# Nanobody variants against DesR

The target is the two-component system response regulator DesR from Micromonosporaceae.

Target sequence: MVRILLAMPQGLLRGALRYVLSTHPDMDVIAERDAVDATIEAVRSDAPDVTVLDLELLNGPGRDPAGAARAAHSELPDSKILVLVDPRRPGVGAHIASGPPTIGFLAQTASPERVVDAVRRLAAGEPVVDADLLVAALMPSSPLTDRELHVLEVAALGTPVKEIARTLSLSPGTVRNHLSRIIAKTGARNRIEAIHLAKEKGWI

Starting nanobody, numbered sequentially along the chain: QLQLVESGGGLVQAGGSMRLSCAASRNLDFFFMGWHRQAPGKQRELVAKIIEELPVYADSVKGRFTISRDNTKNTVYLQMNSLKVEDTAVYYCAALALSDGERYWGQGTQVTVSS

A model of the two together, with the target as the first chain:
């Protein structure tokens, strides 16, 4: 019996995974959580065999989702973690090959049968790495640095320069310099066009 | 809010039969219903569940136990046949809400199988 924790925002995907996993006699969805701290507490108290983790829960300051999954593993080294990844998100693939074998990765667009198989394999101690995510990791990422991507992502929310600076612990002058470099690197005429181009290309 | 009350437990000899009932405080539409058990010193384990009229069983009880539900009575049953001493446990009715994944438990009923 594989005991499963779903660490995901409430919504259609979590409900669908609850249903699909529950139809399998070797699986039991024992808990669901929508925040990182609550997930760690549930892993300690309920000791699931596998935690299915949506990277959306890890979105926030310090945008290194694979690093956050490794930090969670450091807290709970006996727990298996299956990370669901948006395959369009740049840069996440670079960390996949360096992770411990108890952390598996699967595209969130994968079929339900692949999720079931991945959960079963991780519970059995087998490594799980999605080949499509590895291929995406080998493709050229954006021409922007990590810092430039952070600045642009916050700017894409409609955030004024002062608020971007506060959010990222930078001066407003530094934020403007980053935006100028972003505009130059993207070939855009202004920040609005730079944001649009970056979204089209999947960099943000 | 869902309340679950188990009944029908007790003492039975090995090879005997027993039926557990779980009365729910409201309609069971949009819940996955099941039975779990906890033997002394062990973790609670799934025994049987119903997924959209499809029964699913743990290997240890397959062919001996039958889960069923009567939505008109808001009741779930566990028919236990060919009982073994290792079936001795507290049996819990459980519900998993499809809308938000909340899990509800009854208070449990003791089943004791003597040799």
């Amino acid at each position: 019996m594989v005991r499963i924790l779903l660490a995901m925002p409430q919504g259609l995907l979590r409900g669908a995974l609850r249903y699909v996993l529950s139809t399998h006699p070797d699986m039991d969805v024992i808990a669901e959580r929508d925040a990182v701290d609550a997930t760690i507490e549930a892993v300690r108290s309920d000791a699931p065999d596998v935690t299915v983790l949506d990277l959306e829960l890890l979105n926030g300051p310090g945008r290194d989702p694979a690093g956050a999954a490794r930090a969670a593993h450091s807290e709970l080294p006996d727990s298996k973690i299956l990370v669901l990844v948006d395959p369009r998100r740049p840069g996440v693939g670079a960390h996949i090959a360096s992770g411990p074998p108890t952390i598996g990765f699967l595209a969130q667009t994968a079929s339900p049968e692949r999720v079931v198989d991945a959960v079963r394999r991780l519970a059995a101690g087998e490594p799980v790495v999605d080949a499509d995510l590895l291929v995406a990791a080998l493709m050229p990422s954006s021409p922007l640095t990590d810092r430039e991507l952070h600045v642009l992502e916050v700017a894409a929310l409609g955030t004024p320069v002062k608020e971007i600076a506060r959010t990222l612990s930078l001066s407003p002058g530094t934020v403007r310099n980053h935006l100028s470099r972003i505009i130059a690197k993207t070939g855009a005429r202004n920040r609005i066009e730079a944001i649009h181009l970056a979204k089209e290309k999947g960099w943000i | 809010q869902l309340q679950l009350v188990e009944s029908g437990g007790g003492l039975v000899q090995a090879g005997g039969s027993m039926r557990l009932s779980c009365a729910a405080s409201r309609n069971l539409d949009f819940f996955f219903m099941g039975w779990h058990r906890q033997a002394p010193g062990k973790q609670r384990e799934l025994v049987a569940k119903i997924i959209e009229e499809l029964p699913v069983y743990a290997d240890s009880v397959k062919g001996r136990f039958t889960i069923s539900r009567d939505n008109t009575k808001n009741t779930v049953y566990l028919q236990m046949n060919s009982l073994k001493v290792e079936d001795t446990a507290v049996y819990y009715c459980a519900a998993l809400a499809l809308s938000d994944g909340e899990r509800y438990w009854g208070q449990g009923t003791q089943v004791t199988v003597s040799s």

All structures and binding effects here, however plausible, are computed predictions rather than measurements.

## 1. K49Y

With K49Y, the nanobody is predicted to bind less strongly than its parent, the starting design. The mutation replaces a flexible, positively charged lysine in CDR2 with a bulky aromatic residue. Neither version is placed reliably on the target, so contacts cannot explain the drop. Lys49 stays.

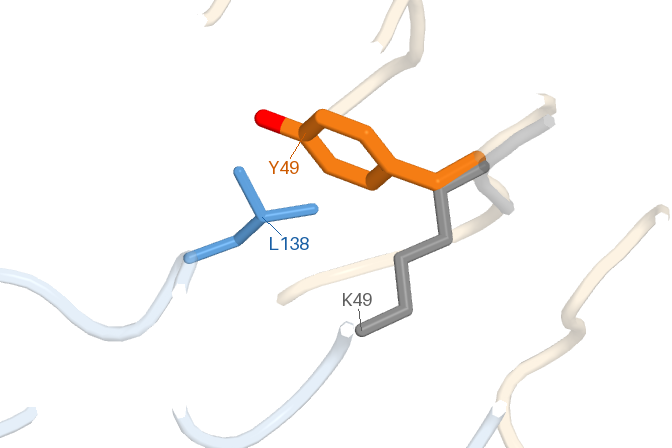
K49Y near target Leu138, with the old binder laid onto the new pose, the old side chain gray, the new one orange and the target blue. Throughout, dashed lines are the polar contacts of just the one model drawn; the discussion ignores those that don't recur across predictions.

## 2. K49S

The K49S form performs worse than the parent in the prediction. Serine keeps this CDR2 position polar but gives up lysine's charge and reach. The binding mode remains uncertain, although the result suggests that tyrosine's bulk is not the whole problem. The mutation is dropped.

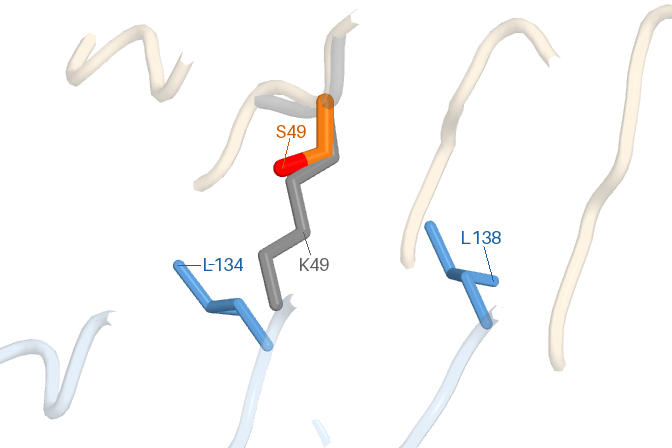
K49S beside target Leu134 and Leu138, with the old binder laid onto the new pose.

## 3. K49L

Here K49L lowers predicted binding. Leucine offers a hydrocarbon side chain without the terminal amine, and again no dependable complex emerges. Aromatic, small polar and aliphatic replacements all fall short, which suggests that lysine's length or charged tip is useful. The parent is unchanged.

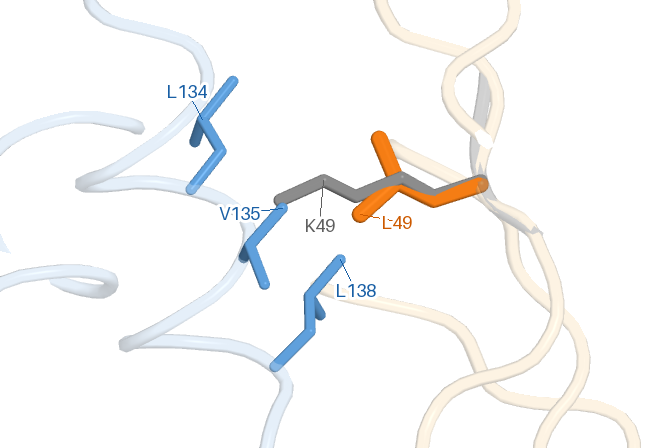
K49L beside target Leu134, Val135 and Leu138, with the old binder laid onto the new pose.

## 4. I51L

Consider I51L, which is expected to worsen binding. This CDR2 mutation preserves size and hydrophobicity but moves the side chain's branch one carbon away from the backbone. Shape may therefore matter, though neither model is certain enough to show how. Ile51 is retained.

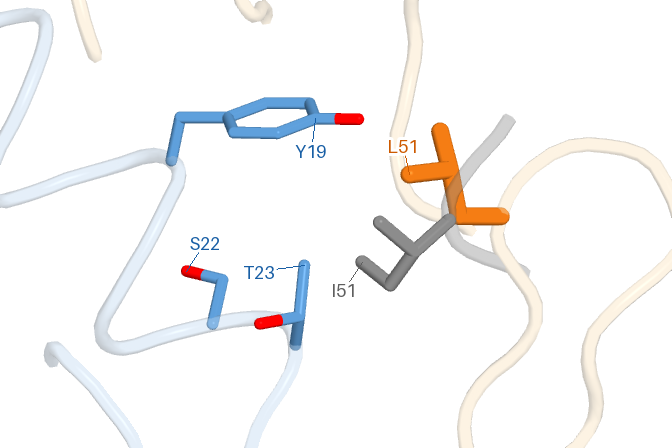
I51L with target Tyr19, Ser22 and Thr23.

## 5. E52R

If the parent takes E52R, it is predicted to bind more weakly. The mutation turns a negative charge in CDR2 into a positive one on a longer side chain. With both placements in doubt, the loss cannot be traced to any target residue. Glu52 stays.

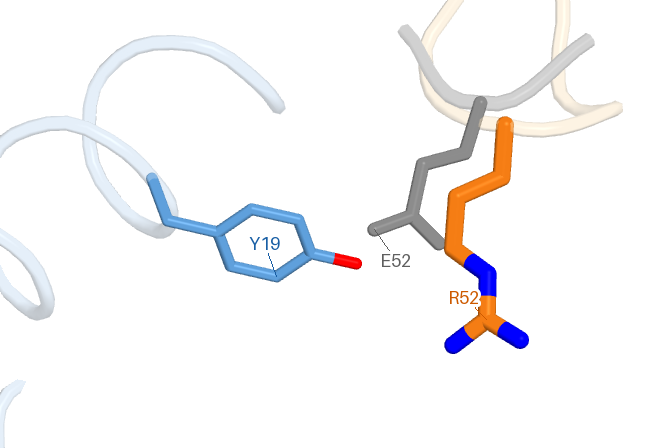
E52R with target Tyr19.

## 6. I51P

Against the target, the I51P form is computed to perform about on a par with the parent. Proline restricts the CDR2 backbone and removes an amide hydrogen, at no evident cost. Neither design docks convincingly, so this says little about proline in a well-formed interface, and the mutation is not carried forward.

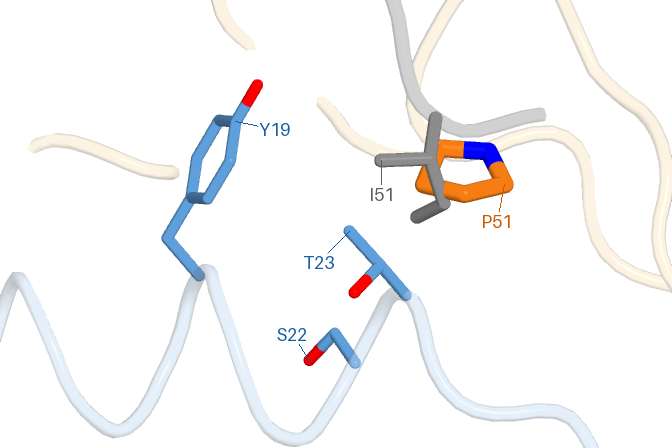
I51P with target Tyr19, Ser22 and Thr23.

## 7. F32Y

In this step F32Y raises predicted binding sharply. The Phe32 parent has no trustworthy placement, whereas the variant settles onto a target helix, with Tyr32 of CDR1 resting against target Arg18, Tyr19 and Ser22.

The only chemical addition is a hydroxyl group. A ring with a polar tip plausibly suits this partly polar surface better than phenylalanine does, although no hydrogen bond from Tyr32 is identified. The F32Y variant becomes the parent.

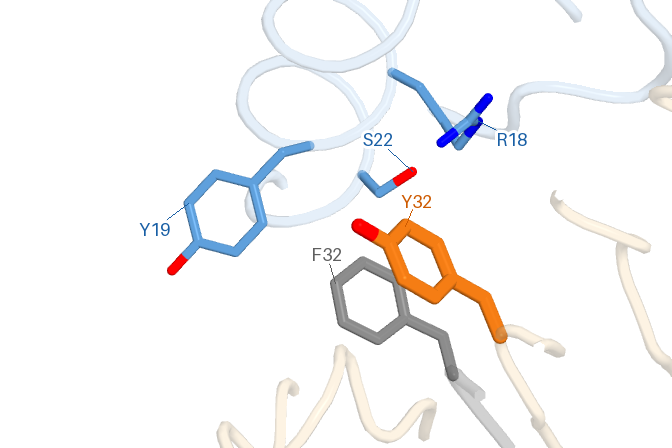
F32Y with target Arg18, Tyr19 and Ser22.

## 8. S99G

Take S99G, which improves binding in the model. In the parent, Ser99 of CDR3 only grazes Gln10 in a target loop, while Gly99 forms a backbone hydrogen bond to that residue. Glycine can adopt backbone angles that are unfavorable for serine, which may let CDR3 turn toward its partner. S99G joins F32Y in the new parent.

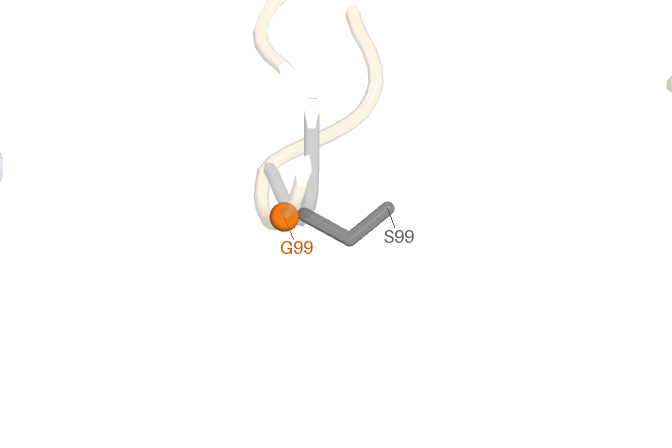
S99G, with no target residue close enough to be drawn.

## 9. R103L

Given R103L, the nanobody is expected to bind far less strongly. Arg103 in CDR3 makes a salt bridge with target Asp28, hydrogen-bonds to the backbone of target Val29 and lies against target Ile30. With leucine, the complex is no longer predicted with confidence.

Leucine could in principle supply hydrophobic contact, but its side chain can neither pair with a carboxylate nor donate a hydrogen bond. Losing those polar links is the likely cause, and Arg103 is kept.

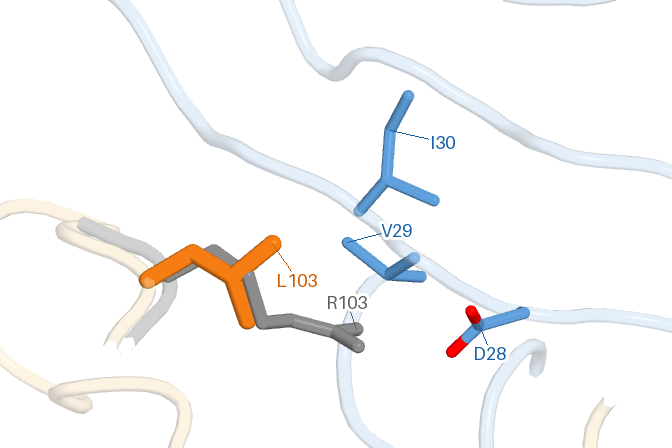
R103L laid onto the parent's pose, with target Asp28, Val29 and Ile30.

## 10. L96I

The L96I form fares far worse than the parent in the prediction. Leu96 in CDR3 nestles against target Arg18 and Val29, bridging a helix and a strand. Ile96 keeps only a glancing contact with Arg18.

Other contacts shift too. Binder Tyr32 loses its packing with target Ser22, binder Glu52 with target Tyr19, and binder Leu98 with target Arg18. In exchange, binder Gln43 hydrogen-bonds to target Arg3, binder Ile51 meets target Thr23, and the backbone of binder Asp100 hydrogen-bonds to target Arg14. These gains evidently do not compensate. Branching next to the backbone probably fits poorly here and displaces the nanobody, so Leu96 stays.

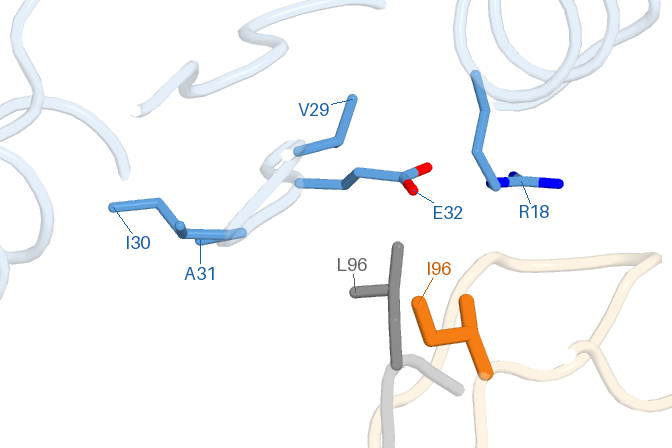
L96I with target Arg18, Val29, Ile30, Ala31 and Glu32.

## 11. L96Y

Here L96Y greatly lowers computed binding. Where Leu96 sits against target Arg18 and Val29, Tyr96 makes no consistent contact with the target. Since both an isomer and a larger aromatic residue do badly, the site appears to need leucine's particular shape. The parent is unchanged.

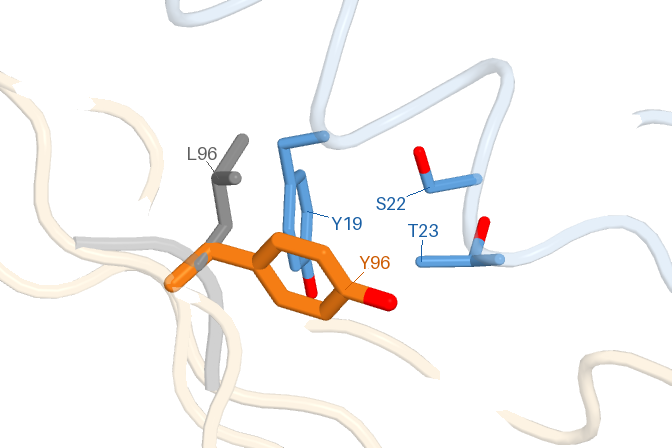
L96Y near target Tyr19, Ser22 and Thr23, with the old binder laid onto the new pose.

## 12. G101T

Consider G101T, which is predicted to worsen binding severely. Gly101 in CDR3 forms a backbone-to-backbone hydrogen bond with Glu32 on a target strand, and the threonine variant has no reliable docking position. Such a bond brings the two main chains close together, so a branched side chain may crowd the strand or disfavor the required loop shape. Gly101 is retained.

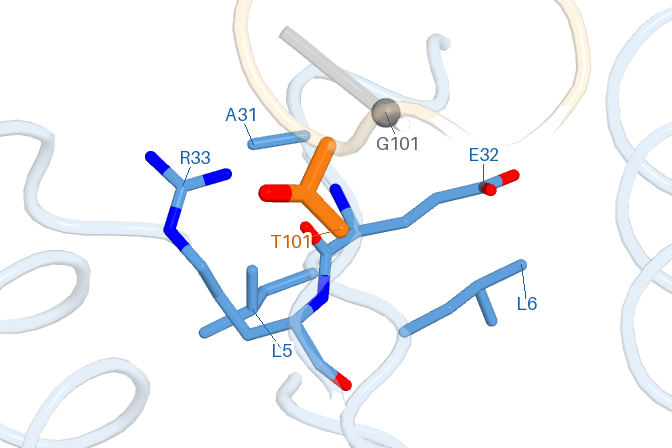
G101T laid onto the parent's pose, with target Leu5, Leu6, Ala31, Glu32 and Arg33.

## 13. I51V

If the parent takes I51V, it is expected to bind about as strongly as before. Isoleucine and valine at this CDR2 position both lean on target Tyr19 and Ser22. Valine branches in the same way and is one carbon smaller, so that extra carbon seems to contribute little. With no clear gain, the parent keeps Ile51.

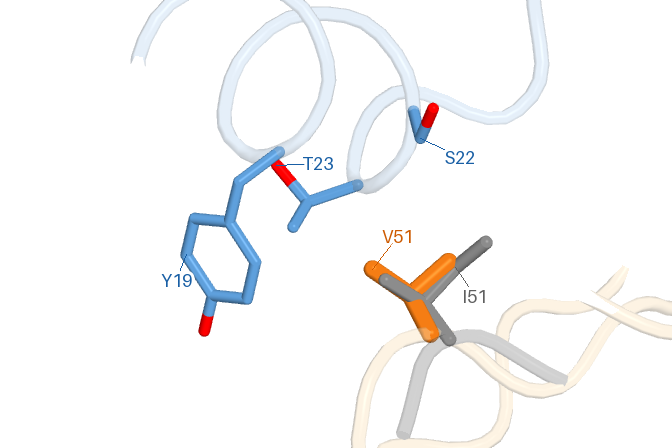
I51V with target Tyr19, Ser22 and Thr23.

## 14. L98D

Against the target, the L98D form is modelled as far worse than the parent. Leu98 in CDR3 holds target Arg18 through both packing and a backbone hydrogen bond. With aspartate, the placement becomes uncertain.

An acid beside an arginine might look attractive, but arginine also offers a hydrocarbon stem and a flat face for packing. The short, charged aspartate probably cannot cover these as leucine does. The mutation is dropped.

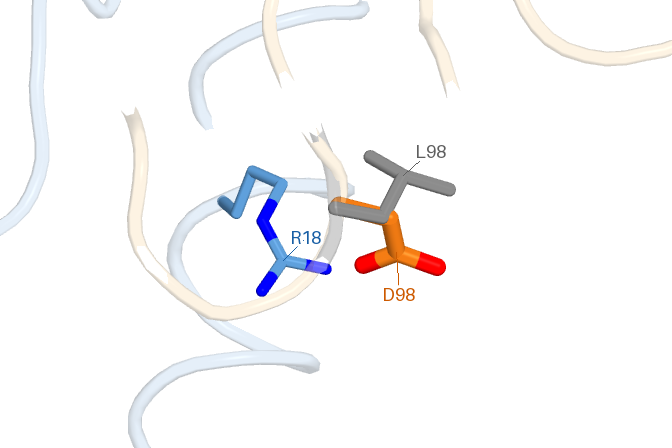
L98D laid onto the parent's pose, with target Arg18.

## 15. L98Y

In this step L98Y lowers predicted binding steeply. The parent's packing and backbone bond to target Arg18 give way to a poorly defined complex. Tyrosine has ample nonpolar surface, but its rigid ring may be too large for the space. Together with L98D, this points to a preference for a medium-sized aliphatic side chain, and Leu98 stays.

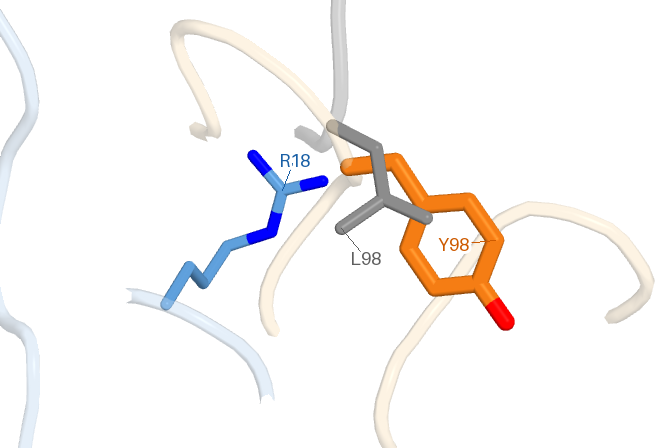
L98Y with target Arg18.

## Final design

The best design in the series is F32Y/S99G. Its predicted binding is far better than that of the start, and its interface is modelled with moderate confidence.

Final sequence: QLQLVESGGGLVQAGGSMRLSCAASRNLDFFYMGWHRQAPGKQRELVAKIIEELPVYADSVKGRFTISRDNTKNTVYLQMNSLKVEDTAVYYCAALALGDGERYWGQGTQVTVSS

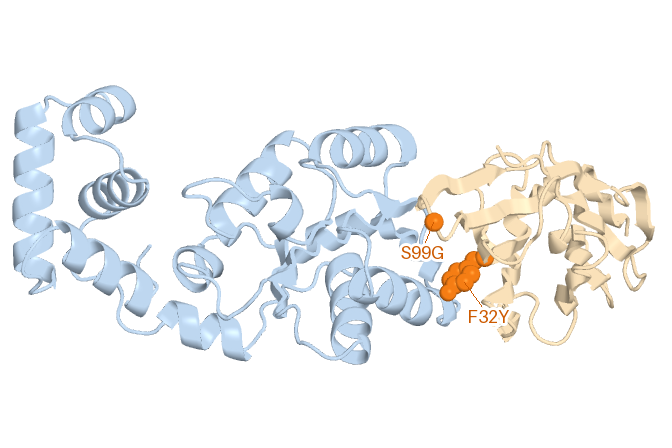
The whole final complex, with the target pale blue, the binder pale orange and the F32Y/S99G positions as orange spheres.

## What DesR wants from a binder

The predictions favor close packing on the target helix that carries Arg18, Tyr19, Ser22 and Thr23. On the binder, this means tyrosine at 32, leucine at 96 and 98, and isoleucine or valine at 51. Binder Lys49 hydrogen-bonds to the backbones of target Ser22 and Met27, and binder Glu52 rests on target Tyr19. Both look worth keeping, though their replacements are tested only in the uncertain starting design. Binder Leu54 and Val56, both untested, extend the patch over target Thr23.

Along the neighboring target strands and loops, the predictions favor polar links from CDR3. Binder position 103 calls for arginine to engage target Asp28 and Val29. Glycines at 99 and 101 make backbone hydrogen bonds to target Gln10 and Glu32, respectively. Binder Glu102, also untested, forms a salt bridge with target Arg33.

The changes to avoid, by these predictions, are removing the basic side chain at binder position 49 or 103, reversing the charge at 52, placing leucine at 51, adding bulk at 101, and altering the shape or polarity of Leu96 or Leu98.